# Fitting a nanobody to a charged and greasy helical surface

How does a binder cover hydrophobic side chains when they lie among charged ones? Burying a nonpolar surface is favorable, but burying a charge without a partner is costly. The helices of a periplasmic heavy metal sensor from Salinimicrobium catena pose this problem, mixing leucine, isoleucine and valine with glutamate, lysine and arginine.

Target sequence: MKPTKKLKLIFFTLFTLFTGSMAFSQAVGQPEPTRDLEMQVGREVARWEDELSLRAKQAALMERKYIEFALKREEVLKTDIPQETKIKQLVALKLQETRDMRDILTGPQYERYLELLEAEADE

Starting nanobody: QVQLQESGGGLVQAGGSLRLSCAASEHTSRFLAMGWFRQAPGKEREFVAAILKDGGNTYYADSVKGRFTISRDNAKRTQYLQMSSLKPEDTAVYYCAAIELIRGRGLLDLVIYWGQGTQVTVSS

A model of the two together, with the target as the first chain:
């Protein structure tokens, strides 16, 4: 199932707004990932590798992105800021993570990725 | 297996009021936030309103501030959007959304659930 032109534009608009807010936080160096996080991401990417038939380079790039976004989500949760700001930032991170997968996956793989994300949410 | 079902849409005259409901198959305290988006023909889906888990903090798009009120009844697993002083520009399909932070498959992830939408039409 391909996103419609309207759906793509909606994601672009929301992404632009949230990306602007997050660009400010990109200036700070990220903490080192824990071994536990690396293992968790590795298991998740192995599942995606199986589901989407990823090439080795795609899997490596996806792993780096999942680690990057996991660290960003943890930083938002730890920061002493209003809960409404946390939620806005967490939503922005999710949309950005999803968009970044478009740059790693082929068109058919990305469509399948989105389908599987929706199926998991309905479980 | 979260399911969201909107209701309460319909035809209303400008200046009128309408209350949308969104029933969730799961307890609403589970979600970080719930909210509403809308999409008019030929336009992008846009944010309308949100209510946070703590039940006190709400957000509104500038275009609806002062006219719309979002609320939640946890016992009924339902959120509501009270729309007042409706304008023809409010005509759209309204979508319920719920946002959850989960530890699915070993990772902490943010999941967004969508309803199927309910039509609101405001005649001039």
């Amino acid at each position: 199932m391909k996103p419609t032109k309207k759906l793509k534009l909606i994601f672009f608009t929301l992404f632009t707004l949230f990306t602007g807010s997050m660009a400010f936080s990109q200036a700070v160096g990220q903490p080192e990932p824990t071994r536990d996080l690396e293992m968790q991401v590795g298991r998740e990417v192995a599942r995606w590798e199986d589901e989407l038939s990823l090439r080795a380079k795609q899997a490596a790039l996806m792993e780096r992105k999942y680690i990057e976004f996991a660290l960003k989500r943890e930083e938002v949760l730890k920061t002493d800021i209003p809960q409404e700001t946390k939620i806005k930032q967490l939503v922005a991170l999710k949309l950005q993570e999803t968009r970044d997968m478009r740059d790693i996956l082929t068109g058919p793989q990305y469509e399948r990725y989105l389908e599987l994300l929706e199926a998991e949410a309905d479980e | 297996q979260v399911q969201l079902q909107e209701s309460g849409g319909g035809l209303v005259q400008a200046g009128g009021s309408l209350r949308l409901s969104c029933a969730a198959s799961e307890h609403t305290s589970r979600f970080l936030a719930m909210g509403w988006f809308r999409q008019a023909p030929g336009k992008e889906r846009e944010f309308v309103a949100a209510i946070l888990k703590d039940g006190g903090n709400t957000y509104y798009a500038d275009s609806v501030k002062g006219r719309f009120t979002i609320s939640r009844d946890n016992a009924k697993r339902t959120q509501y959007l009270q729309m007042s002083s409706l304008k023809p520009e409010d005509t759209a399909v309204y979508y319920c959304a719920a946002i959850e932070l989960i530890r699915g498959r070993g990772l902490l992830d943010l999941v967004i659930y969508w309803g199927q939408g309910t039509q609101v039409t405001v005649s001039s």

Numbering runs sequentially along each chain, without an antibody numbering scheme. Every structure and outcome here comes from a computer model, and none from an experiment. Each design is compared with the working design, the best so far, which is initially the starting nanobody. All edits are to the binder.

## 1. Gly106→Asn and Asp109→Glu

Are these CDR3 edits harmful or helpful?

Prediction: Harmful, apparently. Gly106 grazes the target's Gln40, while Asp109 forms a salt bridge with target Lys94, close to the like-charged Glu97. The variant cannot be placed confidently, so it has no contacts to interpret. Lost glycine flexibility or a longer acidic side chain could be responsible.

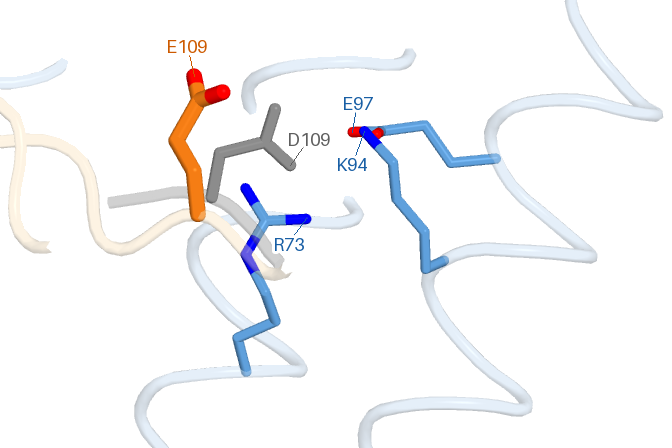
Asp109→Glu near target Arg73, Lys94 and Glu97, with the old side chain gray, the new one orange and target residues blue. The close-ups each come from a single predicted structure, whose polar contacts are dashed; the description keeps to bonds found in a majority of the models.

## 2. Leu110→Asp

Would this CDR3 edit disrupt binding?

Prediction: Yes, binding is disrupted. Leu110 rests against the target's Leu90, Val91 and Lys94, and with aspartate the model finds no reliable pose. A carboxylate probably pays too much to shed water on this largely nonpolar patch, even with a lysine nearby.

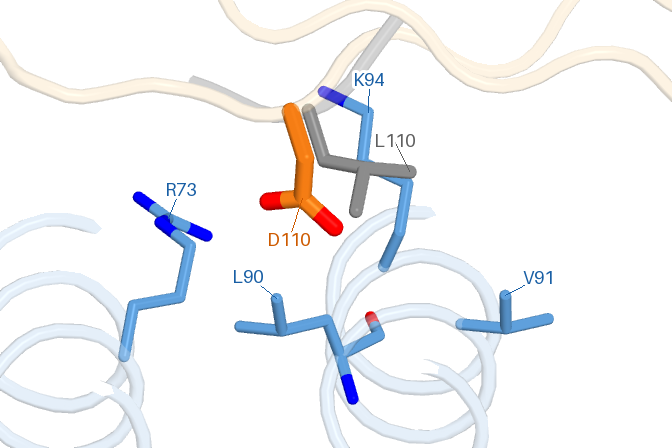
Leu110→Asp with target Arg73, Leu90, Val91 and Lys94.

## 3. Leu32→Tyr and Tyr59→Ala

Is this design better, worse or a tie?

Prediction: Far better. In CDR1, Leu32 only brushes target Ile87 and Leu90, whereas tyrosine lies against both. In CDR2, Ala59 keeps the contact with target Glu84 and adds Lys88. The binder shifts, its Tyr60 backbone hydrogen-bonds to Lys88, and its Ile99 meets Ile87.

Adding a ring in one place and removing one in another may let the surfaces sit closer, though neither edit can claim the gain alone. Both enter the working design.

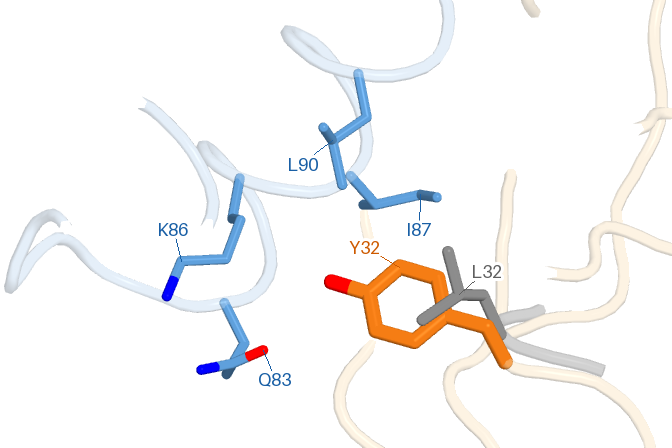
Leu32→Tyr with target Gln83, Lys86, Ile87 and Leu90.

## 4. Asn57→Ser and Ile102→Arg

Do these edits harm or help?

Prediction: They appear to help. CDR2 position 57 skims target Gln83 before and after. In CDR3, Ile102 has no lasting contact, and arginine only just reaches target Ala121. The clearer gains lie elsewhere: binder Phe47 and Leu110 settle against target Val91, and binder Asp62 forms a salt bridge with Lys88. The benefit may therefore be indirect. Both edits are kept.

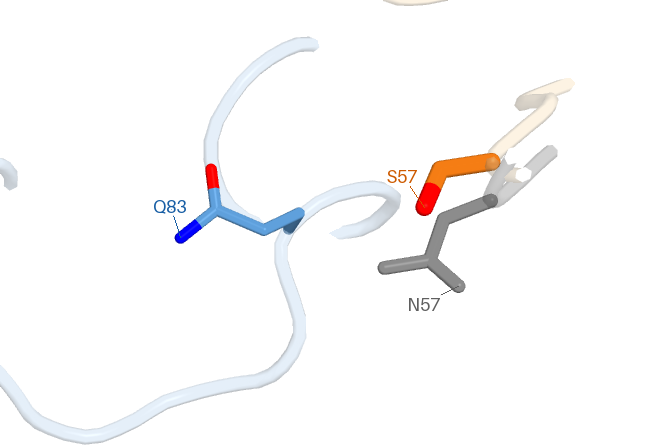
Asn57→Ser beside target Gln83.

## 5. Gly104→Leu

Would a side chain at this CDR3 position disrupt binding?

Prediction: No, it greatly enhances binding. Glycine makes no stable contact, while leucine covers target Glu120 and Ala121. Neighboring Arg105 gains a salt bridge with target Glu44 and leans on Trp48, and framework Phe37 reaches target Leu95. Some contacts go, including the bridge from binder Asp109 to target Arg73.

Leucine plausibly adds buried surface and steadies the loop. It joins the working design.

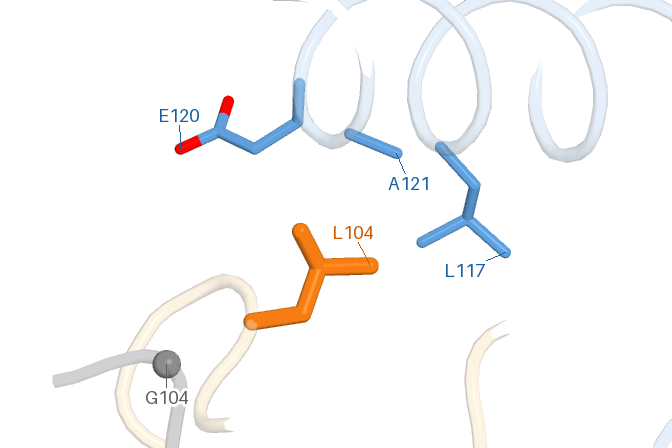
Gly104→Leu with target Leu117, Glu120 and Ala121, the old binder laid onto the new pose.

## 6. Leu52→Ser and Ala59→Tyr

Which tag fits these CDR2 edits: better, worse or tie?

Prediction: Worse, by a wide margin. Leu52 sits against target Gln83 and Ile87, which serine scarcely reaches. Tyr59 retains Lys88 but loses Glu84. The binder's framework also loses its contacts from Phe37 to Leu95 and from Phe47 to Val91. Less nonpolar cover at 52, more bulk at 59, or both may unseat it.

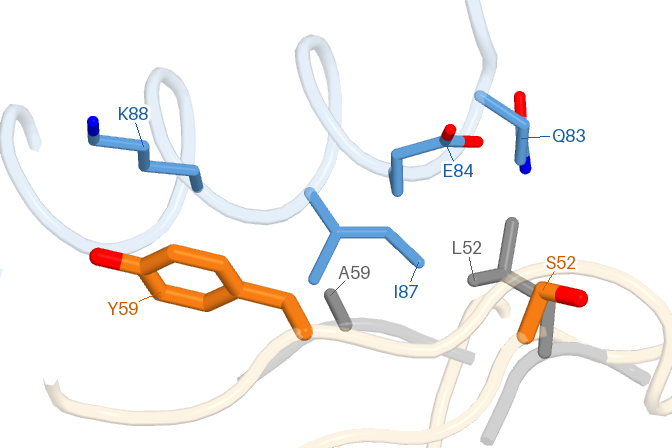
Ala59→Tyr and Leu52→Ser with target Gln83, Glu84, Ile87 and Lys88.

## 7. Tyr32→Lys and Leu104→Met

Is this pair harmful or helpful?

Prediction: Harmful, it seems. Lys32 hydrogen-bonds to target Gln83 and still touches Ile87, but gives up Leu90. Met104 keeps target Glu120 and loses Ala121. Both flexible replacements cover less nonpolar surface, and the new hydrogen bond apparently does not compensate.

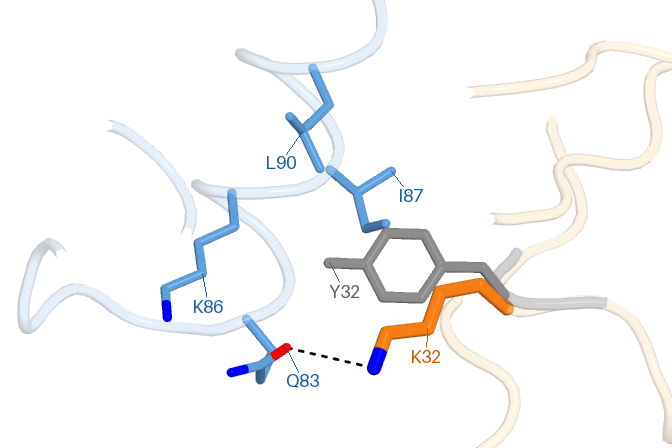
Tyr32→Lys with target Gln83, Lys86, Ile87 and Leu90.

## 8. Tyr32→Ser and Arg105→Ser

Would two serines disrupt binding?

Prediction: Yes, severely. Ser32 has only a faint contact with target Ile87, where tyrosine covered Ile87 and Leu90. Arg105 forms salt bridges with target Glu44 and Glu51 and lies along Arg47, Trp48 and Glu120. Serine trades all this for a glancing touch on Gln40, and the binder shifts. Either side chain may simply be too short.

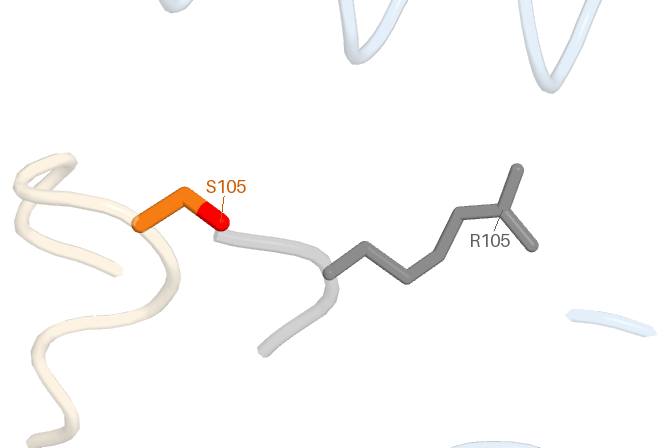
Arg105→Ser, the old binder laid onto the new pose, with no target residue close enough to draw.

## 9. Leu108→Gly

Better, worse or tie for this CDR3 edit?

Prediction: Much worse. Position 108 hydrogen-bonds to target Arg73 through its backbone, and glycine keeps that bond, so the direct contact does not explain the result. However, binder Leu101 loses target Leu77, and Leu104 loses Glu120 and Ala121. New salt bridges do not rescue the design. Leu108 may hold the loop in shape for its neighbors.

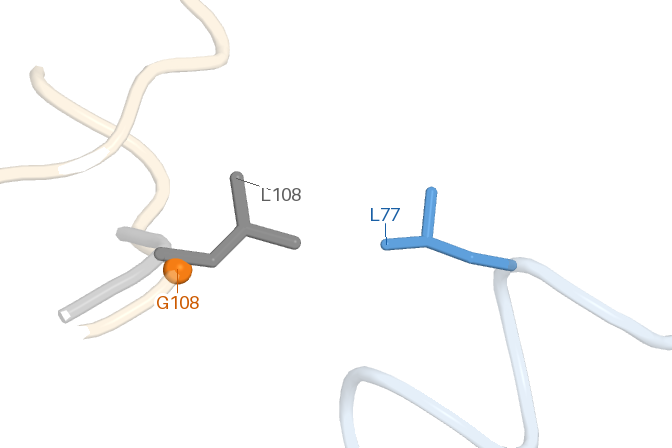
Leu108→Gly near target Leu77.

## 10. Tyr32→Glu and Arg105→Leu

Are these edits harmful or helpful?

Prediction: Very harmful, apparently. Like lysine, Glu32 hydrogen-bonds to target Gln83 and keeps Ile87 while losing Leu90. Leucine cannot form the salt bridges of Arg105, and in a shifted pose it merely skirts target Asp36, Gln40 and Arg43. This suggests that nonpolar bulk alone is not enough at 105, although the edit at 32 clouds the comparison.

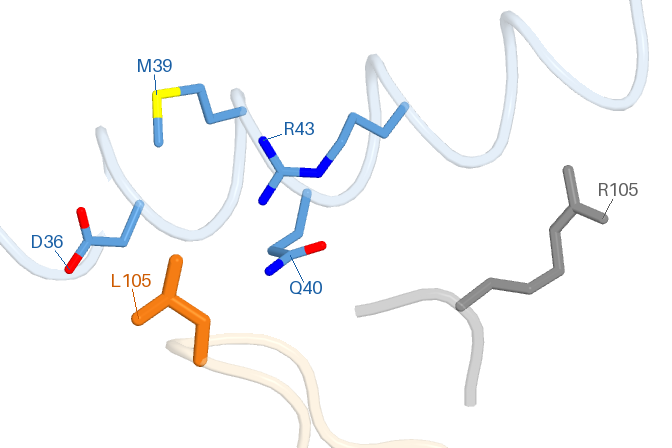
Arg105→Leu with target Asp36, Met39, Gln40 and Arg43, the old binder laid onto the new pose.

## 11. Leu52→Phe and Asp109→Ser

Would these edits disrupt binding?

Prediction: Yes, badly. Phe52 meets target Gln83 and Ile87, as leucine does. Ser109 escapes the like charge of target Glu97 but forfeits the Lys94 salt bridge and only grazes Arg73. The binder's framework Glu44 also loses target Arg99 and Arg102. The missing Lys94 bridge is a likely cost, but the larger ring may contribute.

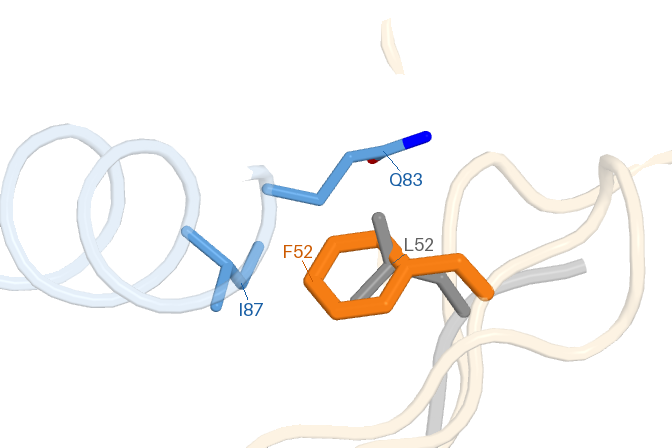
Leu52→Phe with target Gln83 and Ile87.

## 12. Thr58→Ala

Is this CDR2 variant better, worse or a tie?

Prediction: About a tie. Threonine and alanine both make only marginal contact with target Glu84, so the threonine hydroxyl seems to contribute little. The working design keeps Thr58.

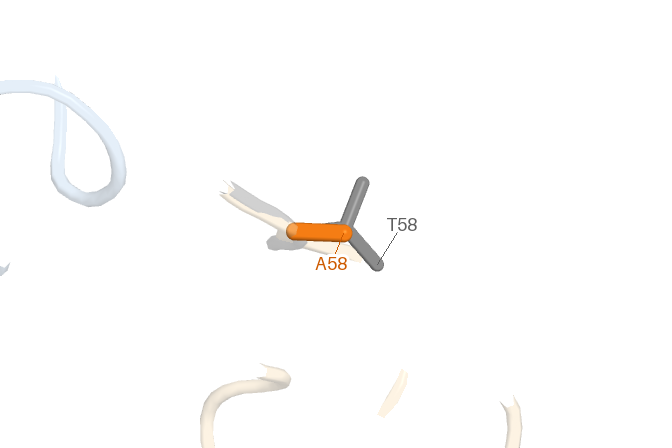
Thr58→Ala, with no target residue close enough to draw.

## 13. Leu110→Ile and Ile112→Lys

Do these CDR3 edits harm or help?

Prediction: They appear to do great harm. Both original residues touch target Lys94, and Leu110 also covers Leu90 and Val91. No trustworthy pose emerges for the variant. Lys112 might repel Lys94, or isoleucine's branching near the backbone might fit poorly.

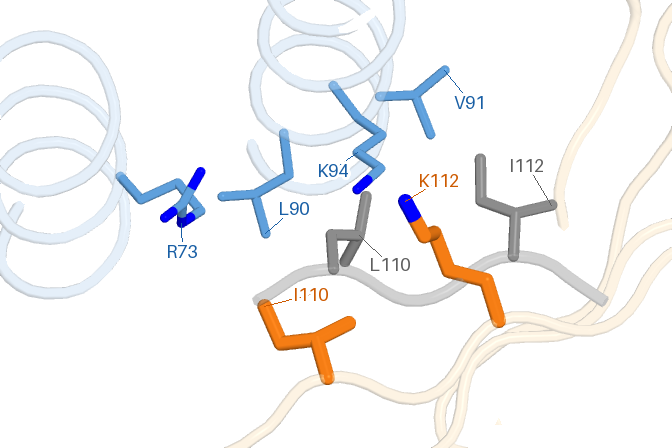
Leu110→Ile and Ile112→Lys with target Arg73, Leu90, Val91 and Lys94, the variant laid onto the earlier design's pose.

## 14. Leu52→Ile and Leu110→Pro

Would these nonpolar swaps disrupt binding?

Prediction: Yes, strongly. Ile52 preserves the contacts with target Gln83 and Ile87. Pro110 leaves Leu90 and Val91, instead touching Arg73 and hydrogen-bonding to Lys94 through its backbone. Binder Tyr32 also loses Ile87. Proline is the likelier cause, since it constrains the loop and gives up leucine's nonpolar contacts.

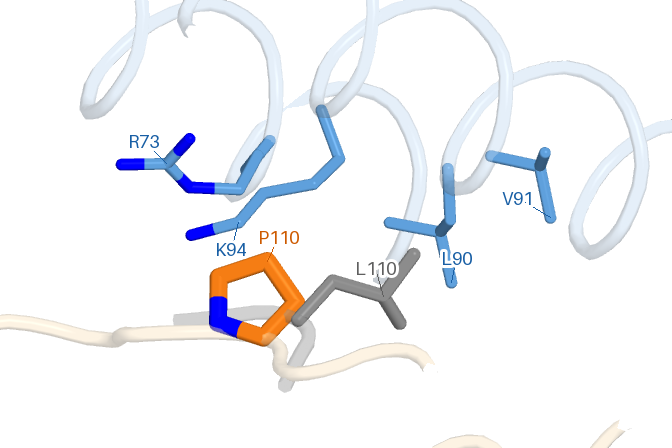
Leu110→Pro with target Arg73, Leu90, Val91 and Lys94.

## 15. Leu52→Phe and Leu108→Gly

Which tag applies: better, worse or tie?

Prediction: Far worse. Phe52 again retains target Gln83 and Ile87, but Gly108 now loses the backbone hydrogen bond to Arg73. The binder shifts, and its framework loses target Leu95, Arg99 and Arg102. Gly108 is already very costly alone, so this design says little about phenylalanine.

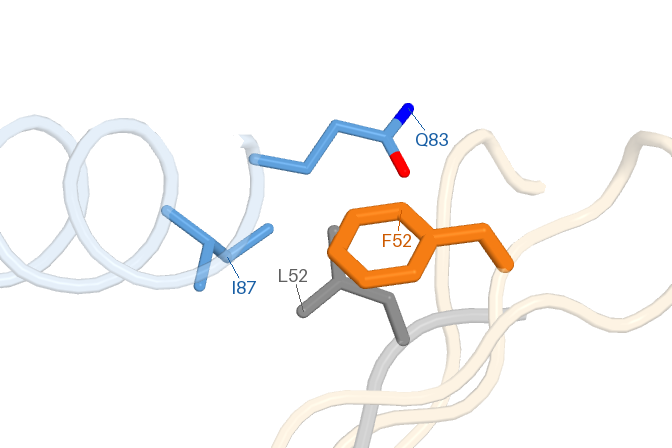
Leu52→Phe with target Gln83 and Ile87.

## 16. Ala59→Tyr and Arg102→Gly

Is this pair harmful or helpful?

Prediction: Highly harmful, apparently. Tyr59 touches target Gln83 and Glu84 but loses Lys88. In the working design, binder Arg102 hydrogen-bonds to the backbone of target Ala121, whereas glycine has no persistent contact. Binder Tyr32 also loses Leu90, and Phe37 loses Leu95. Both attempts to restore Tyr59 fare poorly, hinting that a small residue fits best, although each carries a second edit.

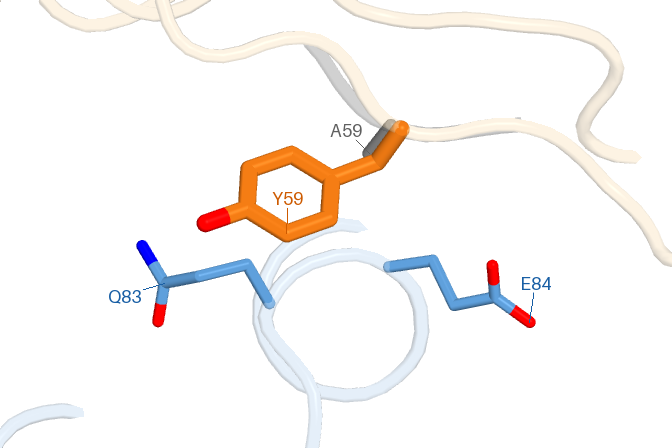
Ala59→Tyr with target Gln83 and Glu84, the old binder laid onto the new pose.

## What this target wants

Design 5 is the best overall, carrying Leu32→Tyr, Asn57→Ser, Tyr59→Ala, Ile102→Arg and Gly104→Leu. It is predicted to be far better than the start, with a confidently modelled interface.

Final sequence: QVQLQESGGGLVQAGGSLRLSCAASEHTSRFYAMGWFRQAPGKEREFVAAILKDGGSTAYADSVKGRFTISRDNAKRTQYLQMSSLKPEDTAVYYCAAIELRRLRGLLDLVIYWGQGTQVTVSS

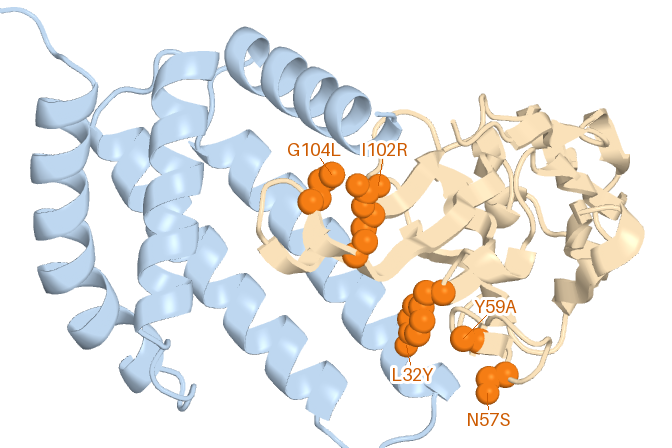
The final complex, with the target pale blue, the binder pale orange and side chains that differ from the start as orange spheres.

The predictions favor nonpolar cover for the target's Ile87, Leu90 and Val91, supplied by binder Tyr32, Leu52 and Leu110, with framework Phe37 and Phe47 alongside. They also favor leucine at 104 over target Glu120 and Ala121, and leucine at 108, probably for loop support. The evidence is most direct at 104, 108 and 110, each tested alone.

The favored charges have partners: binder Arg105 with target Glu44 and Glu51, Asp109 with Lys94, and Arg102 with the Ala121 backbone. A small residue seems to suit 59, while 58 tolerates threonine or alanine. These preferences, apart from 58, rest on paired edits.

The predictions argue against aspartate at 110 and glycine at 108. More tentatively, they disfavor proline at 110, small or charged residues at 32, lysine at 112 and removing the charge at 105 or 109. New hydrogen bonds and salt bridges repeatedly fail to make up for lost nonpolar contacts.